The surface this binder covers on MazF, an endoribonuclease from Staphylococcaceae, is a patch of β-strands and neighbouring loops carrying a mix of charged, polar and nonpolar side chains. The binder is a nanobody, numbered sequentially along its chain rather than by an antibody scheme. All structures and binding outcomes here are computed, not measured.

Target: MVNQYDVIKVNLNPVKGNEKGKYRPCVVVSDTDFNNKVNIVWVLPVTSREKRYPTDVIIETMDNNIHGVVDCSQMRALDLGSHSYKLEDKLQQSCKTKVIERIKAILSI

Starting nanobody: EVQLVESGGGVVQPGGSLRLSCVASRIDYDDSAIAWYRQTPGNQRDWLATITSEGGKRYADSVKGRFTVSRDNAKNTVYLQMNSLRPEDTALYYCRDQWNDYWGQGTLVTVSS

In silico complex, binder last:
Amino acid sequence: MVNQYDVIKVNLNPVKGNEKGKYRPCVVVSDTDFNNKVNIVWVLPVTSREKRYPTDVIIETMDNNIHGVVDCSQMRALDLGSHSYKLEDKLQQSCKTKVIERIKAILSI
Amino acid sequence: EVQLVESGGGVVQPGGSLRLSCVASRIDYDDSAIAWYRQTPGNQRDWLATITSEGGKRYADSVKGRFTVSRDNAKNTVYLQMNSLRPEDTALYYCRDQWNDYWGQGTLVTVSS
């Protein structure tokens, strides 16, 4: 029941090393029809630090509820049937474009 | 889980100044940003300012140049300095860590003669 480019809060623990964990905002990047069919989503965590790396995107949401940076380098696959999550906001159109460009660059497509 | 308490609200005259405080139980440097919001009756909360754990600051256009956000990590406190206050700044003011689903009671600011 989540759409591509929704911003949800969800617990990302457990994690290791430099992986982003704990309850935090995440951007849904997997396709809406895929999300509904298989109940697994791909997400990118939001962090509160300043933009630091070329893969970071300053987040811009429709209701301005979420601030910080989308860490496009830390995609996670989540089974939302096993996670409690809260829908908080949605990305603005310009932000969607920037996020997809970063994912394409990371994947060389 | 971080809990935040707002204080410092009160009644001031137009053109006056007020400093609000936001005290946290802890502030993580890498994962913490504190944002200030305000709300008038019947309206949605408006974002005003954000300060990151690294000290980066962002402001809404409506308050840029009049409000300043700052932080004192030794005290786990974020401040909102409000200058040149106007009657339209009258509102209930909240601080929030955006990872947290909790909204506190807020602190009331009234700007009137």
């Amino acid at each position: 029941m989540v759409n591509q480019y929704d911003v949800i809060k969800v617990n990302l623990n457990p994690v290791k090393g430099n992986e982003k964990g704990k309850y935090r905002p995440c951007v849904v990047v997997s396709d809406t029809d895929f999300n509904n069919k298989v109940n697994i989503v791909w997400v990118l965590p939001v962090t509160s630090r300043e933009k630091r790396y070329p893969t970071d995107v300053i987040i811009e949401t429709m209701d301005n509820n979420i601030h910080g940076v989308v860490d496009c380098s830390q995609m996670r696959a989540l089974d939302l049937g096993s996670h409690s999550y809260k829908l908080e906001d949605k990305l603005q159109q310009s932000c969607k474009t920037k996020v997809i460009e970063r994912i394409k660059a990371i994947l060389s497509i | 889980e971080v809990q935040l308490v707002e204080s410092g609200g009160g009644v001031v005259q137009p053109g006056g100044s007020l400093r609000l405080s936001c005290v946290a139980s802890r502030i993580d440097y890498d994962d913490s940003a504190i944002a200030w919001y305000r709300q008038t009756p019947g309206n949605q909360r408006d974002w005003l300012a954000t300060i990151t754990s690294e000290g980066g600051k962002r402001y809404a256009d409506s308050v840029k140049g009049r409000f300043t956000v700052s932080r004192d990590n030794a005290k786990n406190t974020v401040y909102l300095q409000m200058n040149s206050l106007r009657p339209e700044d009258t509102a209930l003011y909240y601080c929030r860590d955006q990872w947290n689903d909790y909204w506190g009671q807020g602190t009331l600011v009234t700007v009137s003669s």

## Mutant 1

Q: The starting design has no reliable placement on MazF, so its CDR3 residues Q98 and D101 have no known partners. Is Q98->N + D101->W predicted to bind better or worse?

A: Worse; predicted binding drops. The mutant cannot be placed either, so contacts offer no explanation.

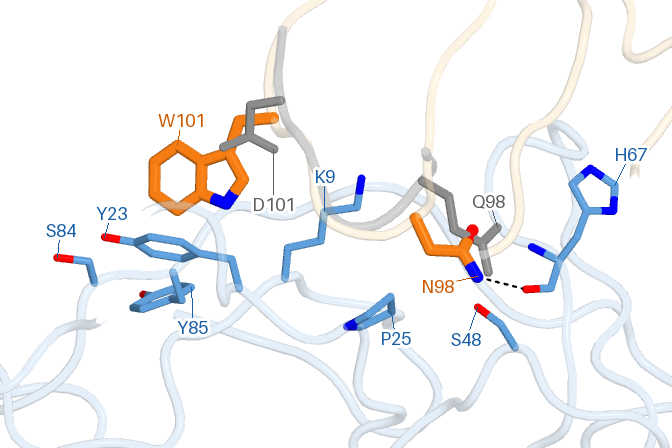
Q98->N + D101->W near target K9, P25 and H67, with old side chains gray, new ones orange and target residues blue. The close-ups each come from a single predicted structure, whose polar contacts are dashed; the discussion ignores those that don't recur across predictions.

## Mutant 2

Q: How does D31->E + Q98->E + W99->D look, changing CDR1 and CDR3 residues with no established contacts?

A: Poor; modelled binding deteriorates. CDR3 becomes more acidic and loses an aromatic ring, but no defined interface emerges to show what matters.

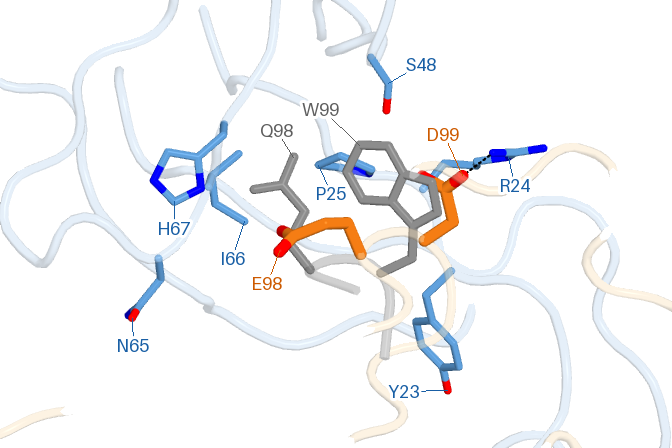
Q98->E + W99->D with target R24, P25 and H67.

## Mutant 3

Q: Would D28->I + T52->R, at equally unplaced CDR1 and CDR2 positions, give a better binder?

A: No, a worse one is predicted. Its position stays uncertain, leaving the cause open.

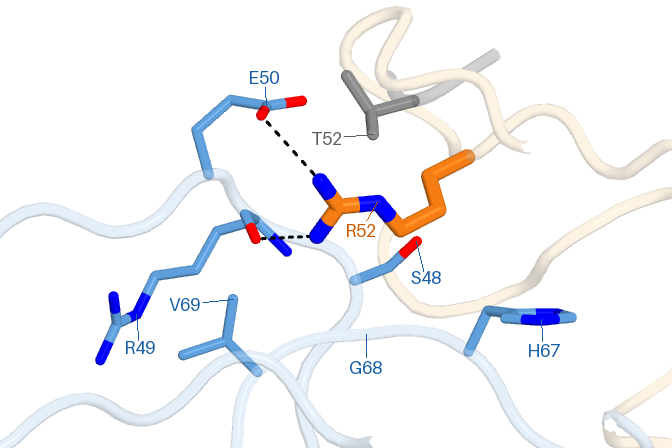
T52->R with target R49, E50 and H67.

## Mutant 4

Q: Binder T52 and Q98 still have no known partners. Is T52->Q + Q98->R a stronger binder, a weaker one or no different?

A: Weaker, by prediction. These longer polar side chains yield no dependable contacts, and the starting design remains the best design so far.

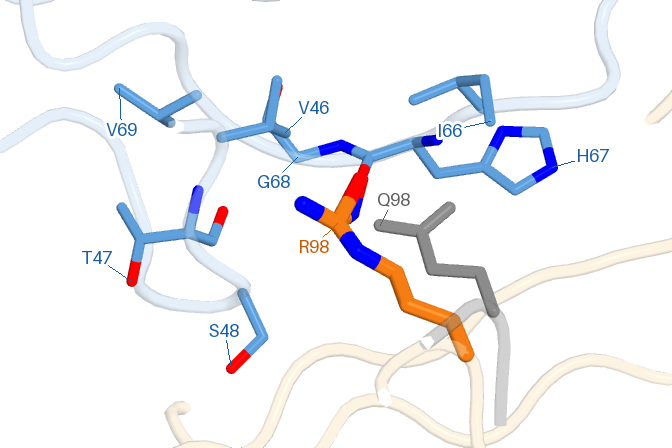
Q98->R with target S48, I66 and H67.

## Mutant 5

Q: Does T52->L + S53->A, removing two CDR2 hydroxyls with no assigned contacts, hurt or help?

A: It helps predicted binding greatly, and both changes are kept. The nanobody now has a defined position. Its L52 rests against target H67 and G68, while A53 lies against target S48, with a hydrogen bond between their backbones. Nonpolar side chains probably fit here because they can be buried without needing polar partners, though neither change can be credited alone.

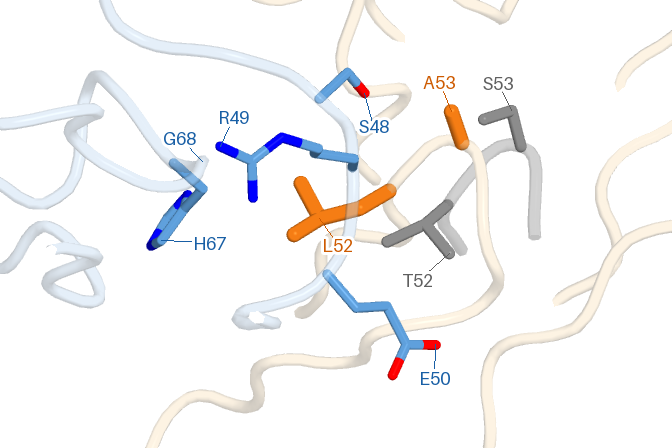
T52->L + S53->A with target S48, H67 and G68.

## Mutant 6

Q: Binder Q98 now hydrogen-bonds to target H67 and the backbone of N64, N65 and H67. W99 covers target R24, P25 and V46 through S48, and both binder backbones bond to target K9. Is Q98->I + W99->D better or worse?

A: Far worse; predicted binding drops and the placement becomes unreliable. Isoleucine cannot make side-chain hydrogen bonds and aspartate offers little packing surface, so either could contribute.

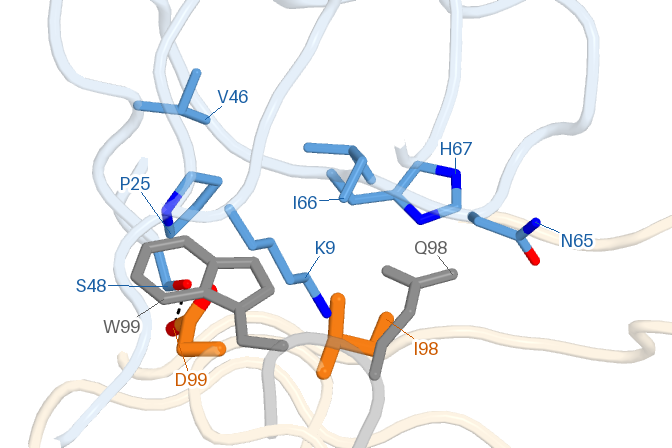
Q98->I + W99->D with target K9, P25 and H67.

## Mutant 7

Q: Binder S32 bonds through its backbone to target S48, and R58 in CDR2 leans on target H67. How does S32->A + R58->Y look?

A: Poor; computed binding deteriorates. Y58 meets target I58 and H67, while A32 only grazes S48. Binder D30 gains a backbone bond to target S48, and L52 also reaches it, so the contacts do not clearly explain the decline.

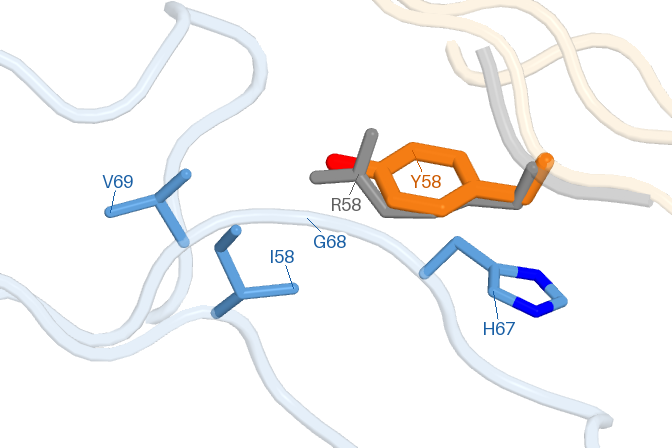
R58->Y with target I58 and H67.

## Mutant 8

Q: Binder T50 in CDR2 touches and hydrogen-bonds to target H67, while W99 spans the patch around target P25. Would T50->N + W99->V improve the binder?

A: No, it is predicted to be much worse, with no settled position. Asparagine may miss the histidine bond, and valine may be too small to stand in for a ring.

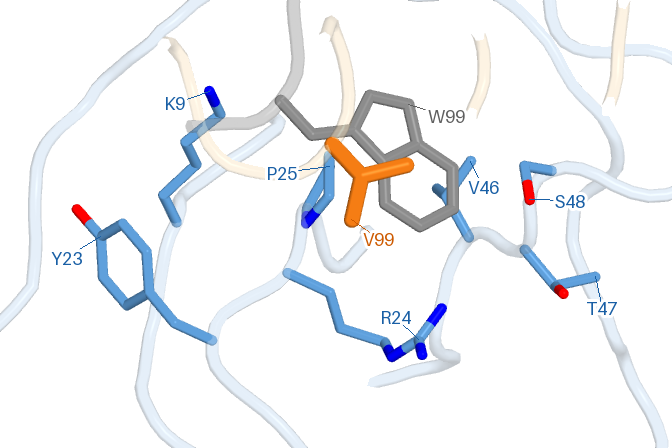
W99->V with target R24, P25 and V46.

## Mutant 9

Q: Binder L52 and R58 both contact target H67, with L52 also on G68. Is L52->A + R58->T stronger, weaker or unchanged?

A: Much weaker in the model, which can no longer place it. Shortening both side chains plausibly strips away packing around the histidine.

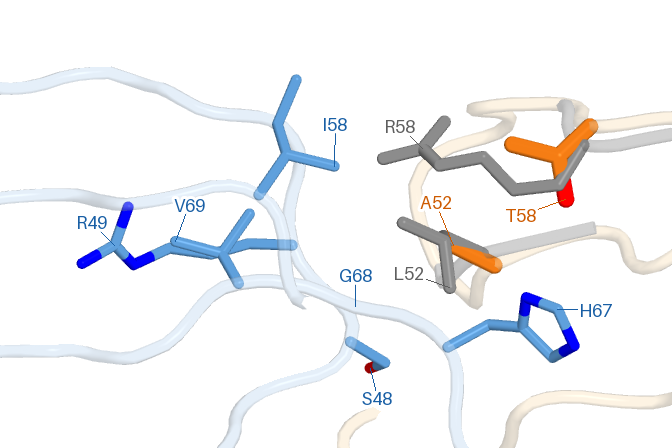
L52->A + R58->T with target H67 and G68.

## Mutant 10

Q: In CDR1, Y29 has no consistent partner and A33 brushes target S48 and H67; W99 still covers the P25 patch. Does Y29->L + A33->Y + W99->S hurt or help?

A: It hurts predicted binding badly, leaving no trustworthy interface. Tyrosine may crowd alanine's space while serine leaves a gap, but the effects cannot be separated.

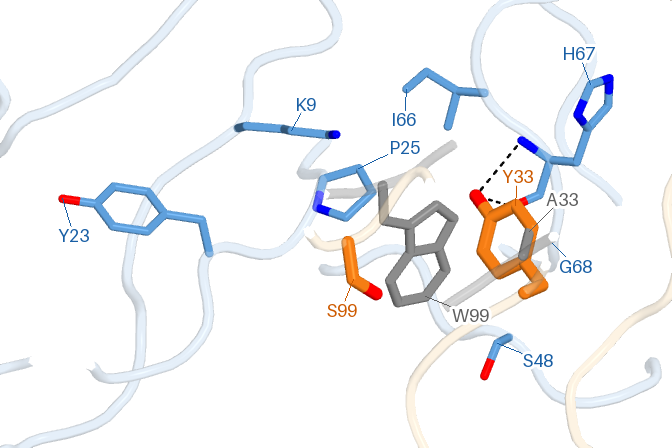
A33->Y + W99->S with target P25, S48 and H67.

## Mutant 11

Q: Binder D30 skims target S48, and L52 sits against H67 and G68. Is D30->Y + L52->G better or worse?

A: Far worse; expected binding drops, and the orientation is unresolved. Glycine removes leucine's packing and may loosen CDR2, although the added tyrosine could also interfere.

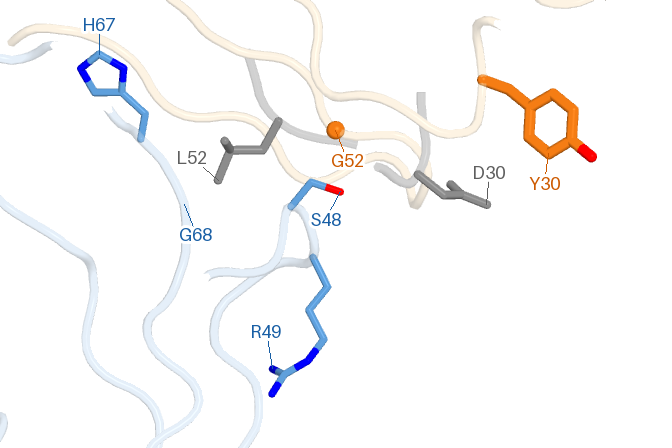
D30->Y + L52->G with target S48, H67 and G68.

## Mutant 12

Q: Binder W99 touches target R24, P25, V46, T47 and S48, and its backbone bonds to K9. How does W99->H look?

A: Promising; predicted binding improves, making this the best design so far. H99 retains only the contact with target R24, so its own contacts do not explain the gain. Unlike aspartate, valine and serine, histidine keeps a flat aromatic ring, which may be what this site needs.

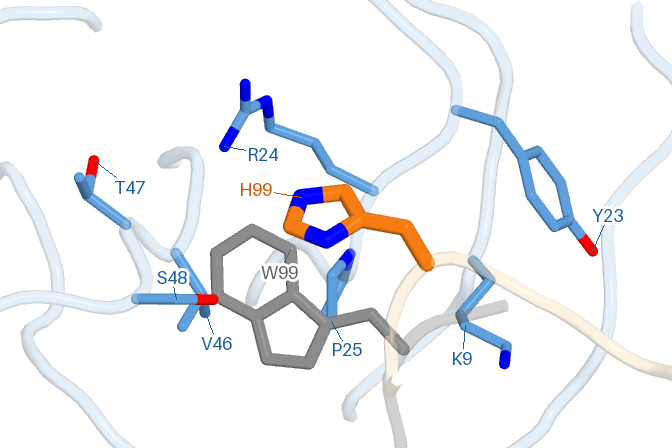
W99->H with target R24, P25 and S48.

## Mutant 13

Q: Binder D31 forms a salt bridge with target R24 and bonds to the S48 backbone. The backbone of G56 in CDR2 bonds to target E50. Would D31->Q + G56->R give a better binder?

A: No, a worse one is predicted. Those bonds disappear, as does a salt bridge from binder D28 to target K22, and binder E54 sits near the like-charged target E50. A new bridge from binder R58 to target E60 apparently cannot compensate.

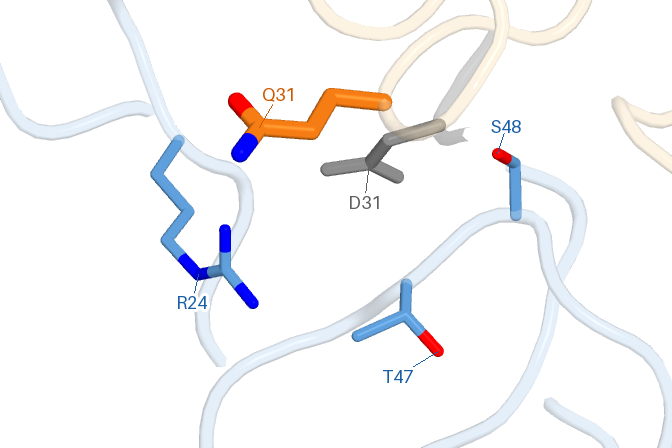
D31->Q with target R24, T47 and S48.

## Mutant 14

Q: Binder L52 lies on target H67 and G68, while G55 just reaches target E50. Is L52->A + G55->A stronger, weaker or unchanged?

A: Much weaker, as modelled. A52 touches target S48 instead, A55 still only brushes E50, and binder E54 loses its salt bridge to target R52. Binder D30 gains bonds to target T47 and S48, yet these seem not to replace leucine's packing. Restricting the glycine may also cost something.

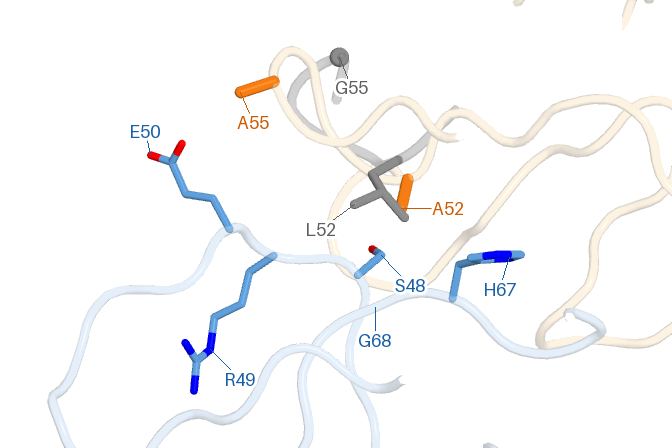
L52->A + G55->A with target S48, E50 and H67.

## Mutant 15

Q: Binder E54 pairs with target R52 and bonds to the E50 backbone. In CDR3, R96 pairs with target E88 and bonds to the N65 backbone, despite lying near positive K9. The backbone of binder N100 bonds to K9. Does E54->R + R96->G + N100->L hurt or help?

A: It hurts predicted binding severely. L100 keeps the backbone bond, but G96 has no lasting contact and R54 faces the like-charged target R52. Losing both salt bridges is the likely cause, despite a new bond from binder D31 to target T47.

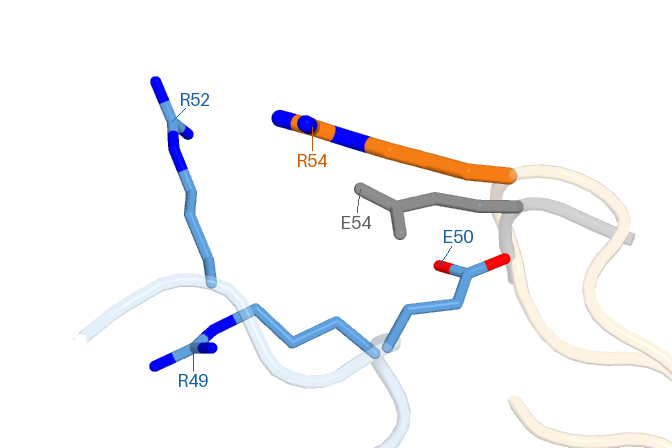
E54->R with target R49, E50 and R52.

## Mutant 16

Q: Binder E54 engages target E50 and R52, and H99 touches target R24. Binder Q98 contacts target P25 and I66 and bonds to K9, S48 and the H67 backbone. Is E54->D + Q98->E + H99->W better or worse?

A: Better; predicted binding improves, and all three changes carry forward. D54 rests on target R49 and keeps the E50 backbone bond, E98 bonds to both the side chain and backbone of target H67, and W99 again covers R24, P25, T47 and S48.

Binder R58 gains a salt bridge to target E50 and A53 another bond to S48, perhaps helping to offset the bridges lost by binder D28, D31 and position 54. No single change earns the credit: tryptophan alone ranked below histidine, and Q98->E was part of mutant 2.

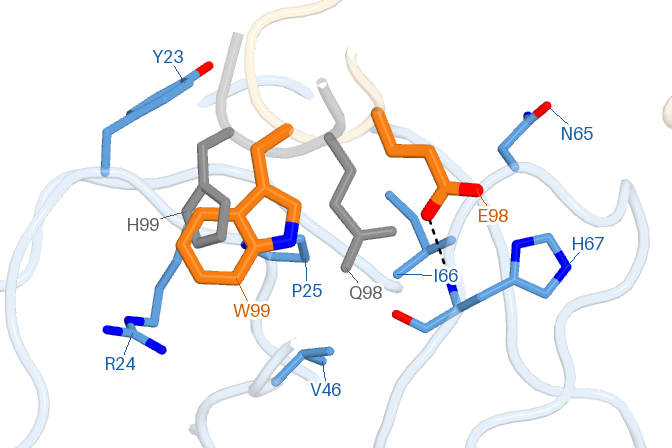
Q98->E + H99->W with target R24, P25 and H67.

## Mutant 17

Q: Binder G56 lightly touches target E50, and D101 pairs with target K86 while lying near acidic E88. How does G56->F + D101->M look?

A: Very poor; computed binding deteriorates and the placement is lost. Methionine cannot keep the salt bridge, and phenylalanine may distort a loop that relies on glycine's flexibility.

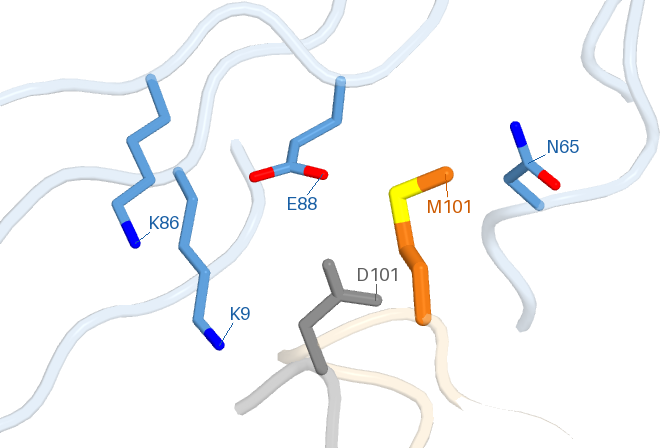
D101->M with target K9, K86 and E88.

## Mutant 18

Q: Binder L52 contacts target R49, H67 and G68, D54 engages R49 and E50, and R58 pairs with E50 and touches H67. Would L52->V + D54->Y + R58->L give a better binder?

A: No, a far worse one is predicted, with no dependable position. Shorter reach at 52 and the loss of both charges probably undermine CDR2's hold.

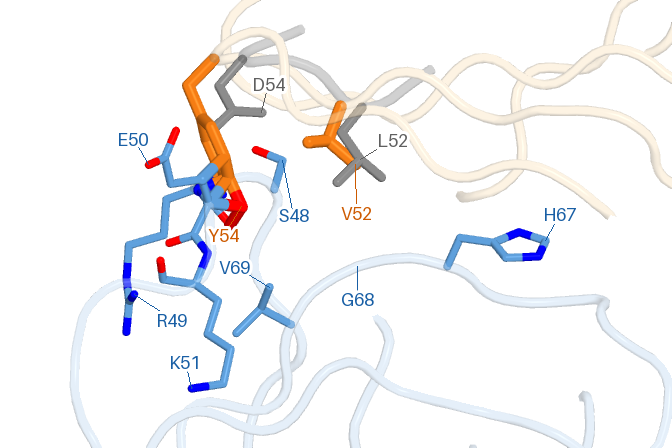
L52->V + D54->Y with target R49, E50 and H67.

## What MazF wants from a binder

Mutant 16 is the overall best. It differs from the start by T52->L + S53->A + E54->D + Q98->E and is predicted to bind far better, with a confidently modelled interface.

Final nanobody: EVQLVESGGGVVQPGGSLRLSCVASRIDYDDSAIAWYRQTPGNQRDWLATILADGGKRYADSVKGRFTVSRDNAKNTVYLQMNSLRPEDTALYYCRDEWNDYWGQGTLVTVSS

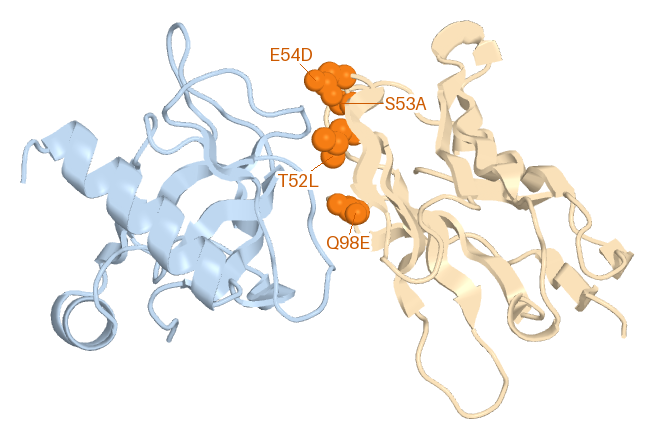
The final complex, with the target pale blue, the binder pale orange and side chains that differ from the start as orange spheres.

The predictions favor surrounding target H67, with leucine at binder position 52, hydrogen bonds from T50 and E98, and packing from R58 and framework W47. Target S48 takes backbone bonds from binder S32 and a small A53. The patch around target R24 and P25 appears to suit an aromatic ring at 99, either tryptophan or histidine.

Around this core, the predictions favor an acid at 54 beside target R49 and complementary charges: binder D31 with target K22, R58 with E50, R96 with E88, and D101 with K86.

They argue against shrinking L52, putting small nonaromatic residues at 99, replacing the glycines at 55 and 56, and removing or reversing the paired charges. These cautions come from combined changes, so each position's individual role remains an inference.